The target, a bacterial MIP18 family-like domain-containing protein: MHIEIDHSNPIALQVLQALKSVLDPELAISIVDLGLIYKIDIHNNKAVIIMTLTTMGCPLFSVMQQDIRQAALSVPEIQEAEIQLTFSPPWSPDKMSNNAKAQLGKF

The starting binder, a 116-residue nanobody (VHH): QLQLVESGGGLVQAGGSLRLSCTASGSTHWMGWFRQGPGKEREFVAVIIWSSGKTYYVDSVKGRFTISRDNAKNTLYLQMNSLKSEDTAVYYCAAGGSRDIFTTYWGKGTRVTVSS

Here is the predicted structure of the unmutated complex.
């Protein structure tokens, strides 16, 4: 798992920590454990979250956006959250944590 | 394959109410409603997550629409109150199957027309 983040920025790390509790609504697995989060940028009081989906055209992306925005806004310094969807690079199972891979193996 | 059968669409006056139903032929991970208005892309309306019962709505319907389910009947409902002309659309039931979690199943749709 690799997320582009400024490890010296405590606000960015707090946003990452909050996102660990956000579950993919189809899989019920943390979006961080699934490797869906590619980058977290902080610009003043705005969090910009660059992410992907396990499949293009996922009908529940709007649901994930609502939960992600709420998680980012739970960080006191954050007043605005922007979610940018990308498939460059496309998601692959290699991006998952070992815990996420074990959970999917149950299907 | 999972089959979804919608009903309850029709013509209604603005300010009125309609209740949509959707029956699934098998177990689902989640069920929801999407709609496509004239000349528009299909948009998310509401969803319920089966295991948690958690519901989500698009902002434009919050406070007016209520999604609910009857687990025993594998049936999803959408109560639509205070209908507006912009709610006119074909409403589609959608679901994720419990066994094939990467596949989304869609109903054929039911038309809702809100006249002023």
């Amino acid at each position: 798992m690799h997320i582009e983040i400024d490890h010296s920025n405590p606000i960015a790390l707090q946003v990452l920590q909050a996102l660990k509790s956000v579950l993919d609504p189809e899989l019920a697995i943390s979006i961080v454990d699934l490797g869906l989060i590619y980058k977290i940028d902080i610009h003043n009081n705005k969090a910009v979250i660059i992410m992907t989906l396990t499949t293009m055209g996922c009908p529940l992306f709007s649901v994930m956006q609502q939960d992600i925005r709420q998680a980012a806004l739970s960080v006191p310094e954050i007043q605005e959250a922007e979610i940018q969807l990308t498939f460059s690079p496309p998601w692959s199972p290699d991006k998952m944590s070992n815990n996420a891979k074990a959970q999917l193996g149950k299907f | 394959q999972l089959q979804l059968v919608e009903s309850g669409g029709g013509l209604v006056q603005a300010g009125g109410s309609l209740r949509l139903s959707c029956t699934a032929s098998g177990s689902t991970h989640w069920m929801g409603w999407f709609r496509q208005g004239p000349g528009k892309e299909r948009e998310f309306v509401a969803v319920i997550i089966w295991s948690s019962g958690k519901t989500y709505y698009v902002d434009s319907v919050k406070g007016r629409f209520t999604i609910s389910r009857d687990n025993a009947k594998n049936t999803l409902y959408l109560q639509m109150n205070s209908l507006k002309s912009e709610d006119t659309a074909v409403y589609y039931c959608a679901a994720g199957g419990s066994r094939d979690i990467f596949t989304t199943y869609w109903g054929k749709g039911t038309r809702v027309t809100v006249s002023s």

The site spans target loops carrying E26, L27, P59 and L60 and a helix carrying S62, V63, Q66 and D67. The nanobody meets the loops with H29, W30, F34, V47, I101, F102, T104 and W106, and the helix with F44, K54, Y56 and Y57. Numbering is sequential along each chain and follows no antibody scheme.

Nothing here is measured: every structure is a prediction, and every statement about binding is inferred from those structures. Each variant makes one substitution in the nanobody and is compared with the incumbent, the best design so far.

## Variant 1: F102Y

The binder's F102 rests against target L27, and F102Y adds a hydroxyl to its ring. The substitution is predicted to stabilize the complex and is carried forward. Y102 lies against target T54 instead, so a more polar ring may suit this threonine neighbor.

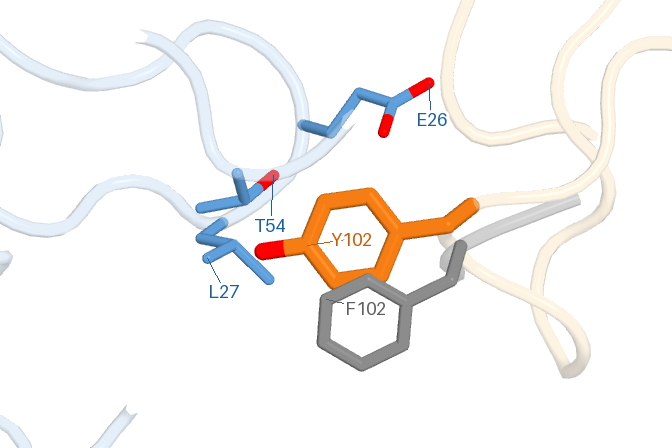
F102Y, with the old side chain in gray, the new one in orange, and target E26, L27 and T54 in blue. Dashes in these pictures mark polar contacts in a single prediction; only those that persist from model to model count as bonds in the text.

## Variant 2: K54N

K54N replaces a lysine that forms a salt bridge with target D67. The prediction is a large destabilization, so K54 stays. The nanobody can no longer be placed reliably, perhaps because asparagine has neither the charge nor the reach of lysine.

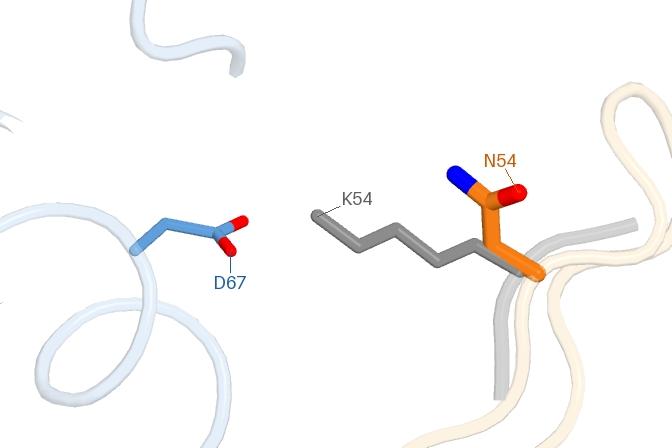
K54N laid onto the incumbent's pose, beside target D67.

## Variant 3: H29I

In the incumbent, H29 only grazes target E26. H29I, which brings in a branched hydrocarbon, is predicted to stabilize the complex and joins F102Y in the incumbent. I29 packs against E26, plausibly using the nonpolar carbons that precede the glutamate's charged tip.

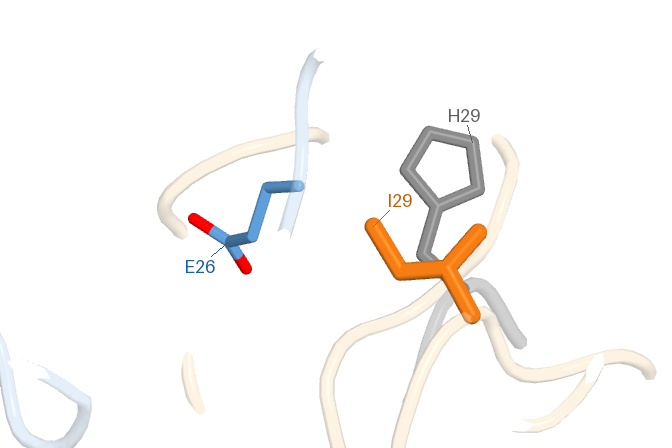
H29I beside target E26.

## Variant 4: W30L

The binder's W30 hydrogen-bonds to target E26 and packs against E26, P59 and L60. W30L is predicted to destabilize the complex severely and is dropped. The nanobody adopts a different pose, with L30 against target M56 and F87. Leucine is smaller and has no side-chain donor, so it probably cannot anchor the original arrangement.

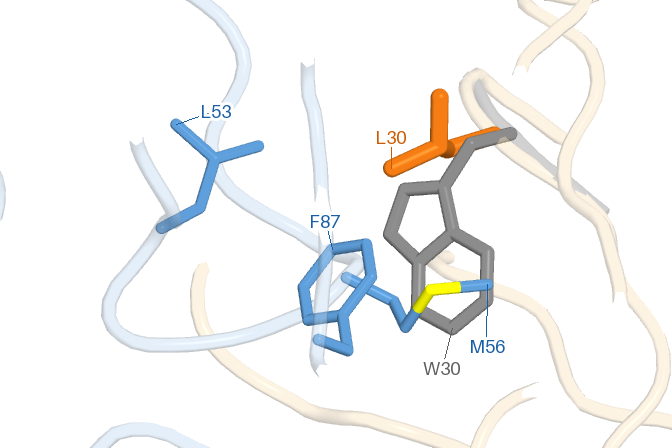
W30L with target L53, M56 and F87, the incumbent laid onto the new pose.

## Variant 5: W30F

W30F keeps an aromatic ring where tryptophan meets target E26, P59 and L60. The modelled complex is far less stable, and W30 remains. No dependable pose emerges, suggesting that a single ring without a hydrogen-bond donor is insufficient.

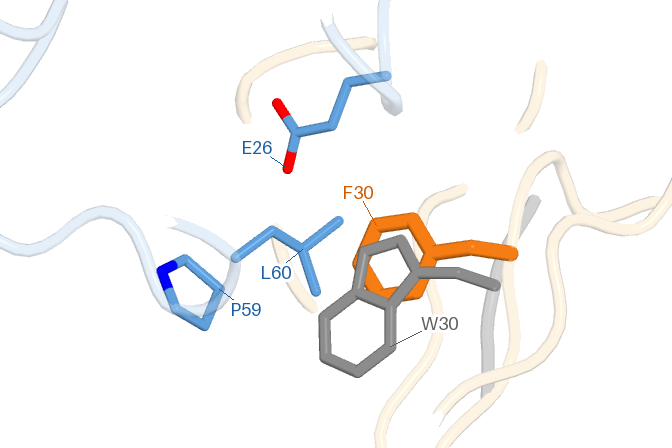
W30F with target E26, P59 and L60.

## Variant 6: W30Y

W30Y offers both a ring and a donor in place of the indole that bonds to target E26. It is predicted to be strongly destabilizing and is set aside. The pose is uncertain, but tyrosine's different outline and donor position may prevent it from bonding and packing at once.

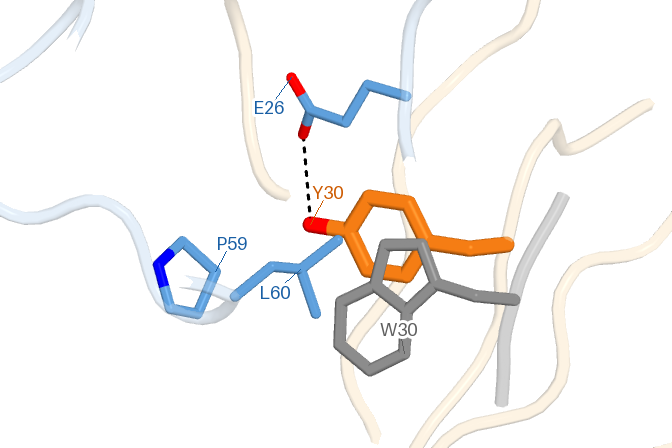
W30Y near target E26, P59 and L60.

## Variant 7: Y56K

The binder's Y56 lies across target V63, Q66 and D67 and hydrogen-bonds to D67. Y56K puts a positive charge near that aspartate. A large loss of stability is predicted, leaving the incumbent unchanged. No convincing pose results, and a possible charge pair apparently cannot replace the ring's broad packing.

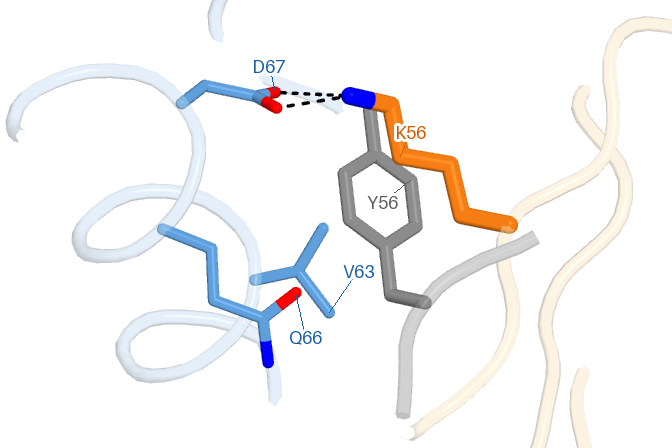
Y56K with target V63, Q66 and D67.

## Variant 8: T104V

T104V exchanges a hydroxyl for a methyl on a residue that touches target P59. This is predicted to destabilize the complex, so threonine is retained. V104 still touches P59, and the contacts do not explain the difference.

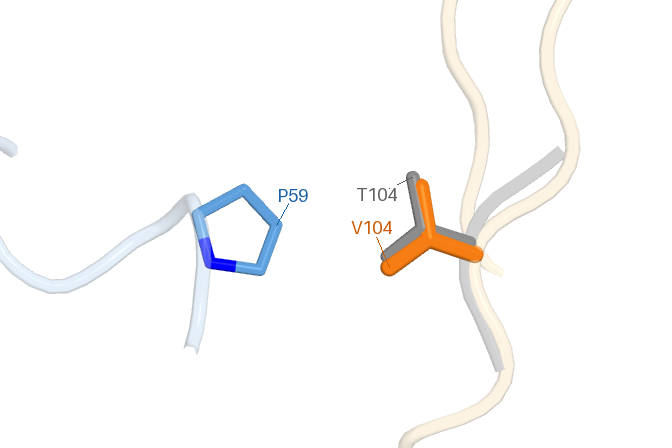
T104V beside target P59.

## Variant 9: V47Y

The binder's V47 sits against target L60 and V63, and V47Y makes it much bulkier. The substitution is predicted to destabilize the complex sharply and is not kept. With no trustworthy pose to inspect, crowding of this hydrophobic patch is a reasonable guess.

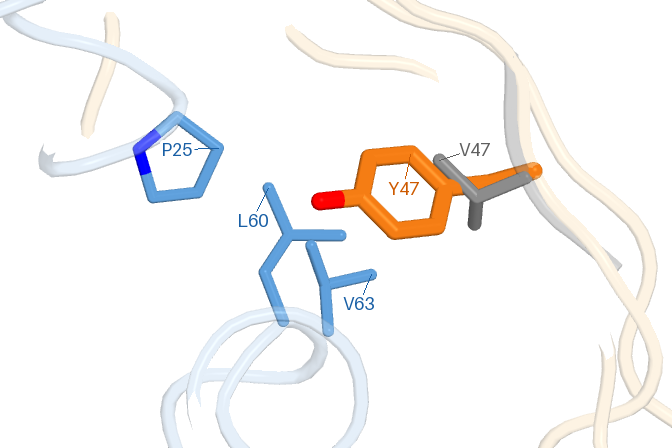
V47Y laid onto the incumbent's pose, with target P25, L60 and V63.

## Variant 10: G96R

G96R adds a long, positive side chain where glycine scarcely reaches target E26. Predicted stability falls steeply, and G96 stays. R96 does form a salt bridge with E26, but the binder's V47, Y56 and Y102 lose their packing against target V63, Q66 and L27, respectively. Accommodating arginine seems to cost more than the charge pair returns.

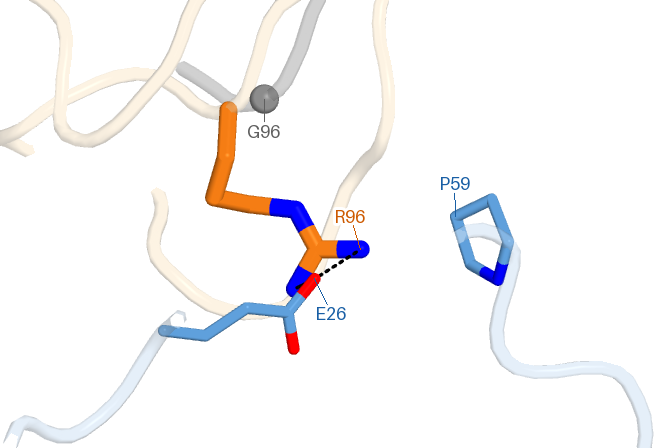
G96R with target E26 and P59.

## Variant 11: Y56F

Y56F keeps the ring that covers target V63, Q66 and D67 and removes the hydroxyl that bonds to D67. The complex is predicted to be greatly destabilized, so the incumbent stands. The nanobody has no well-defined placement. Since only the hydroxyl differs, its hydrogen bond is probably important.

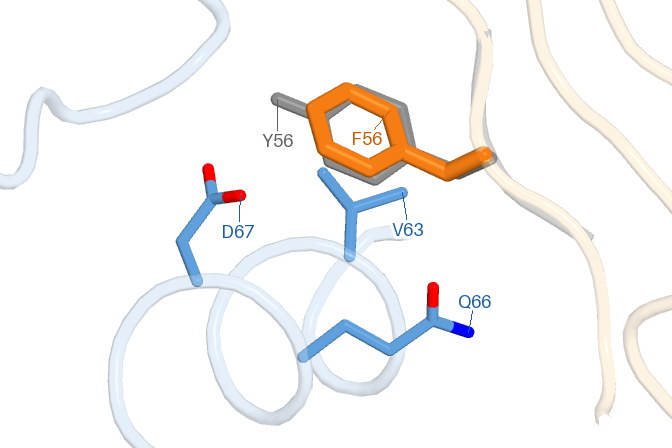
Y56F laid onto the incumbent's pose, with target V63, Q66 and D67.

## Variant 12: Y56T

Y56T puts a hydroxyl on a short side chain in place of the tyrosine bonded to target D67. It is rejected, with a large predicted destabilization. The pose is unresolved, but threonine is likely too short to reach D67 or cover the helix as the ring does.

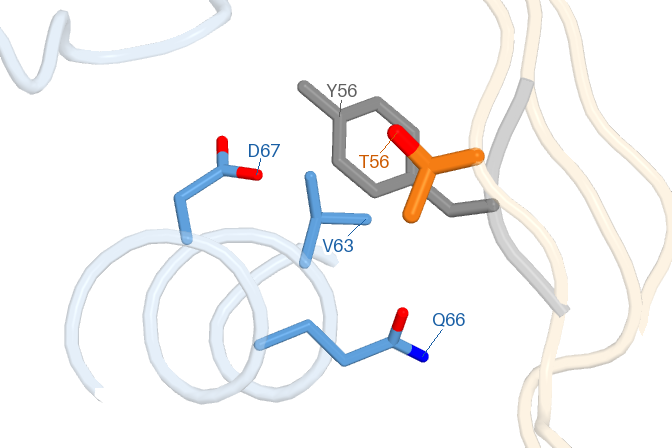
Y56T near target V63, Q66 and D67.

## Variant 13: Y56G

Y56G removes the whole side chain lying on target V63, Q66 and D67. This is predicted to destabilize the complex heavily, and Y56 is kept. The pose shifts, leaving G56 just brushing target S62, V63 and Q66. The binder's F44 gains contact with target P59, and its I49 with P25 and V63, while its W30, F44 and V47 lose packing against E26, V63 and L60, respectively. The tyrosine may therefore help position the whole interface.

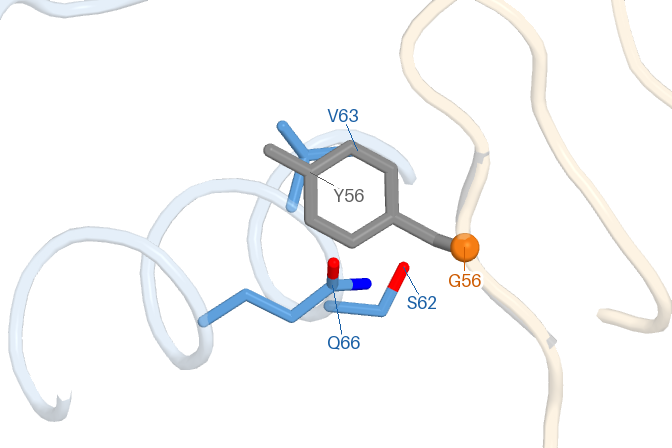
Y56G with target S62, V63 and Q66, the incumbent laid onto the new pose.

## Variant 14: K54Y

K54Y trades the lysine paired with target D67 for a large, neutral hydrogen-bond donor. The computed complex is much less stable, so lysine remains. As with asparagine, no reliable pose is found, which points to the positive charge as the likely requirement.

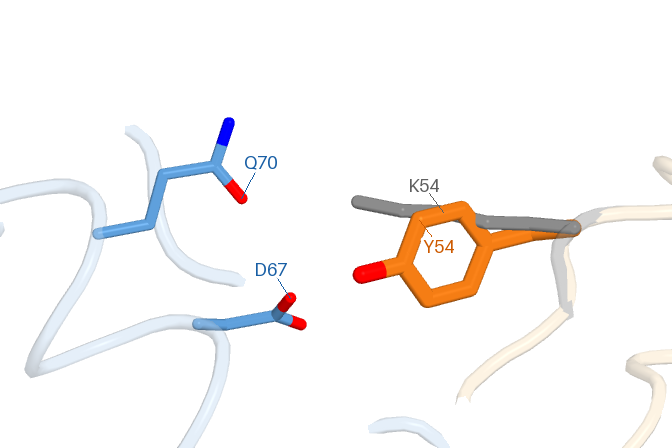
K54Y laid onto the incumbent's pose, with target D67 and Q70.

## Variant 15: Y56W

Y56W places a larger aromatic donor where tyrosine contacts target V63, Q66 and D67. Strong destabilization is predicted, and the incumbent holds. W56 keeps the packing against V63 and D67 and the hydrogen bond, and the binder's I49 gains target P25. However, its K54 loses the salt bridge to D67, while its V47 and Y102 lose target V63 and L27, respectively. The extra bulk appears to disturb neighboring contacts.

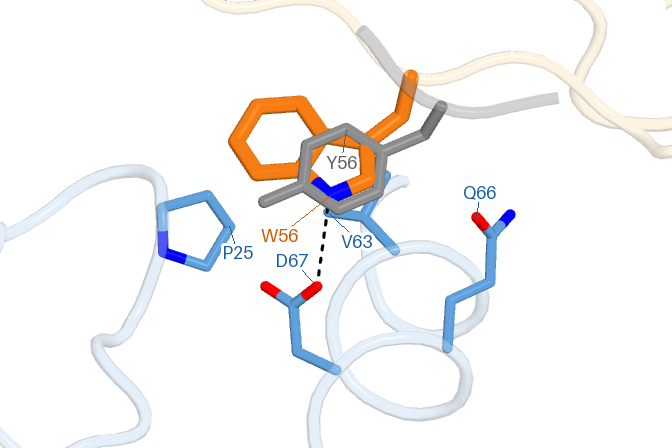
Y56W with target P25, V63, Q66 and D67.

## Variant 16: W30V

W30V substitutes a small, branched residue for the indole spanning target E26, P59 and L60. It is predicted to destabilize the complex greatly and is discarded. No clear pose is obtained, consistent with a need for both tryptophan's broad face and its donor.

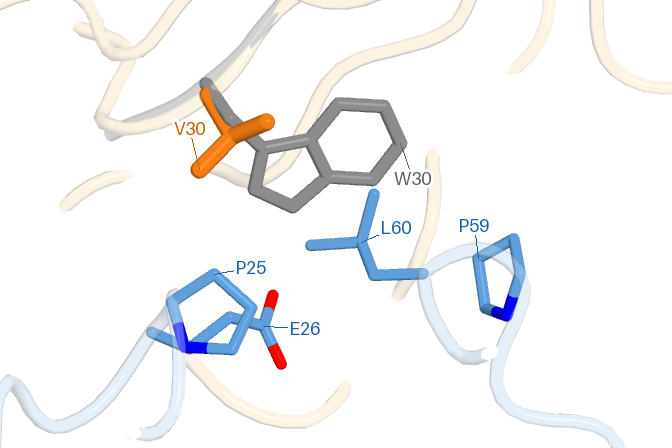
W30V laid onto the incumbent's pose, with target P25, E26, P59 and L60.

## Variant 17: Y102H

In the incumbent, Y102 now contacts target E26, L27 and T54 and hydrogen-bonds to T54. Y102H introduces a smaller polar ring. The substitution is predicted to stabilize the complex and enters the incumbent alongside H29I. H102 gives up those contacts and packs against target T55. A compact polar ring may fit this loop better, though the contacts alone do not explain the gain.

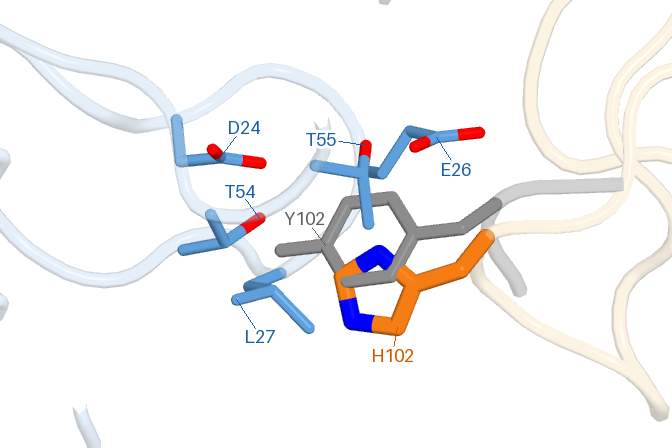
Y102H with target D24, E26, L27, T54 and T55.

## Variant 18: Y56M

Y56M sets a flexible, nonpolar chain in place of the ring on target V63, Q66 and D67. The predicted result is a far less stable complex, so tyrosine stays. The binding geometry is uncertain, presumably because methionine supplies neither a flat face nor a donor for D67.

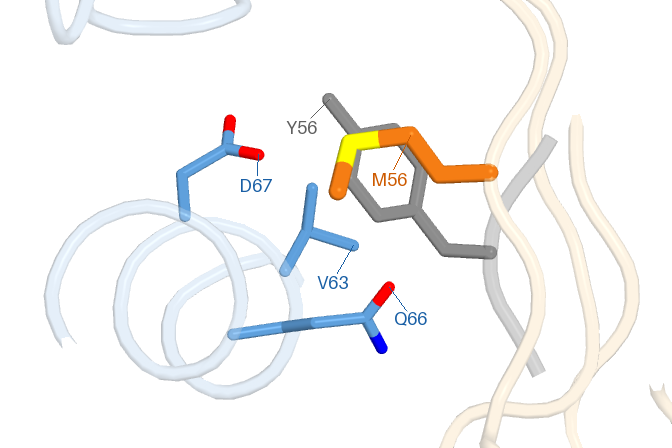
Y56M near target V63, Q66 and D67.

## Variant 19: T104R

T104R replaces the threonine touching target P59 with a long, charged side chain. Predicted stability is essentially unchanged, and the incumbent is retained. R104 keeps the P59 contact and forms a salt bridge with target E26. The binder's W106 also gains P59, but its V47 loses target L60 and V63, so the gains and losses may cancel.

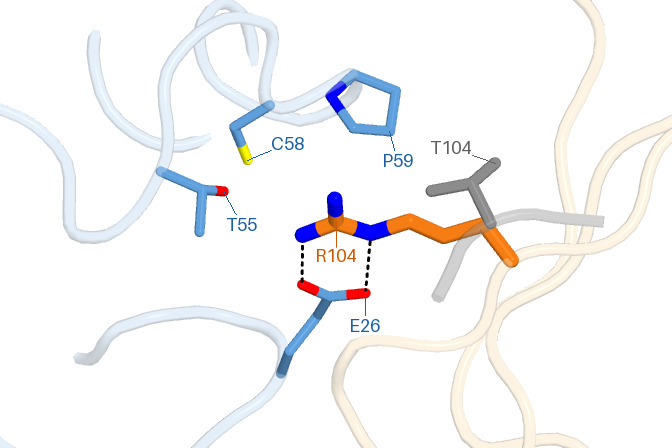
T104R with target E26, T55, C58 and P59.

## The resulting design

The best design carries H29I and F102H, the latter reached through tyrosine: QLQLVESGGGLVQAGGSLRLSCTASGSTIWMGWFRQGPGKEREFVAVIIWSSGKTYYVDSVKGRFTISRDNAKNTLYLQMNSLKSEDTAVYYCAAGGSRDIHTTYWGKGTRVTVSS

Its complex is predicted to be far more stable than the starting one, although confidence in the modelled interface is only moderate.

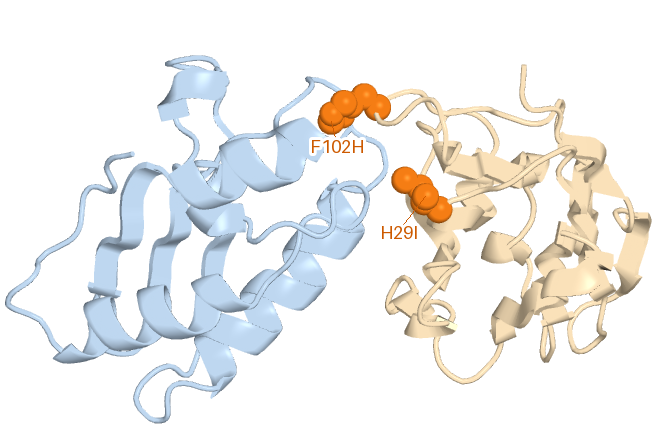
The whole final complex, with the target in pale blue, the binder in pale orange, and the substituted I29 and H102 side chains as orange spheres.

## What this target wants

The predictions favor a binder that holds both the loops and the helix. On the loops, that means tryptophan at binder position 30, covering target P59 and L60 while bonding to E26. On the helix, it means lysine at 54 and tyrosine at 56, both engaging target D67. Every replacement tried at these positions is predicted to be strongly destabilizing, even close chemical relatives.

Around them, a compact V47 fits against target L60 and V63. The binder's F34 meets target P59, its F44 meets S62 and V63, and its Y57 backbone bonds to Q66, although no variant tests these three. The predicted gains come from a branched hydrophobic residue at binder position 29, against target E26, and a small polar ring at 102, against target T55. At binder position 104, threonine and arginine fare about equally and valine fares worse.

The models argue against adding bulk at binder positions 47 and 96, removing the charge at 54, or altering the rings at 30 and 56. They also show no benefit from a new salt bridge to target E26 when it comes with lost packing elsewhere.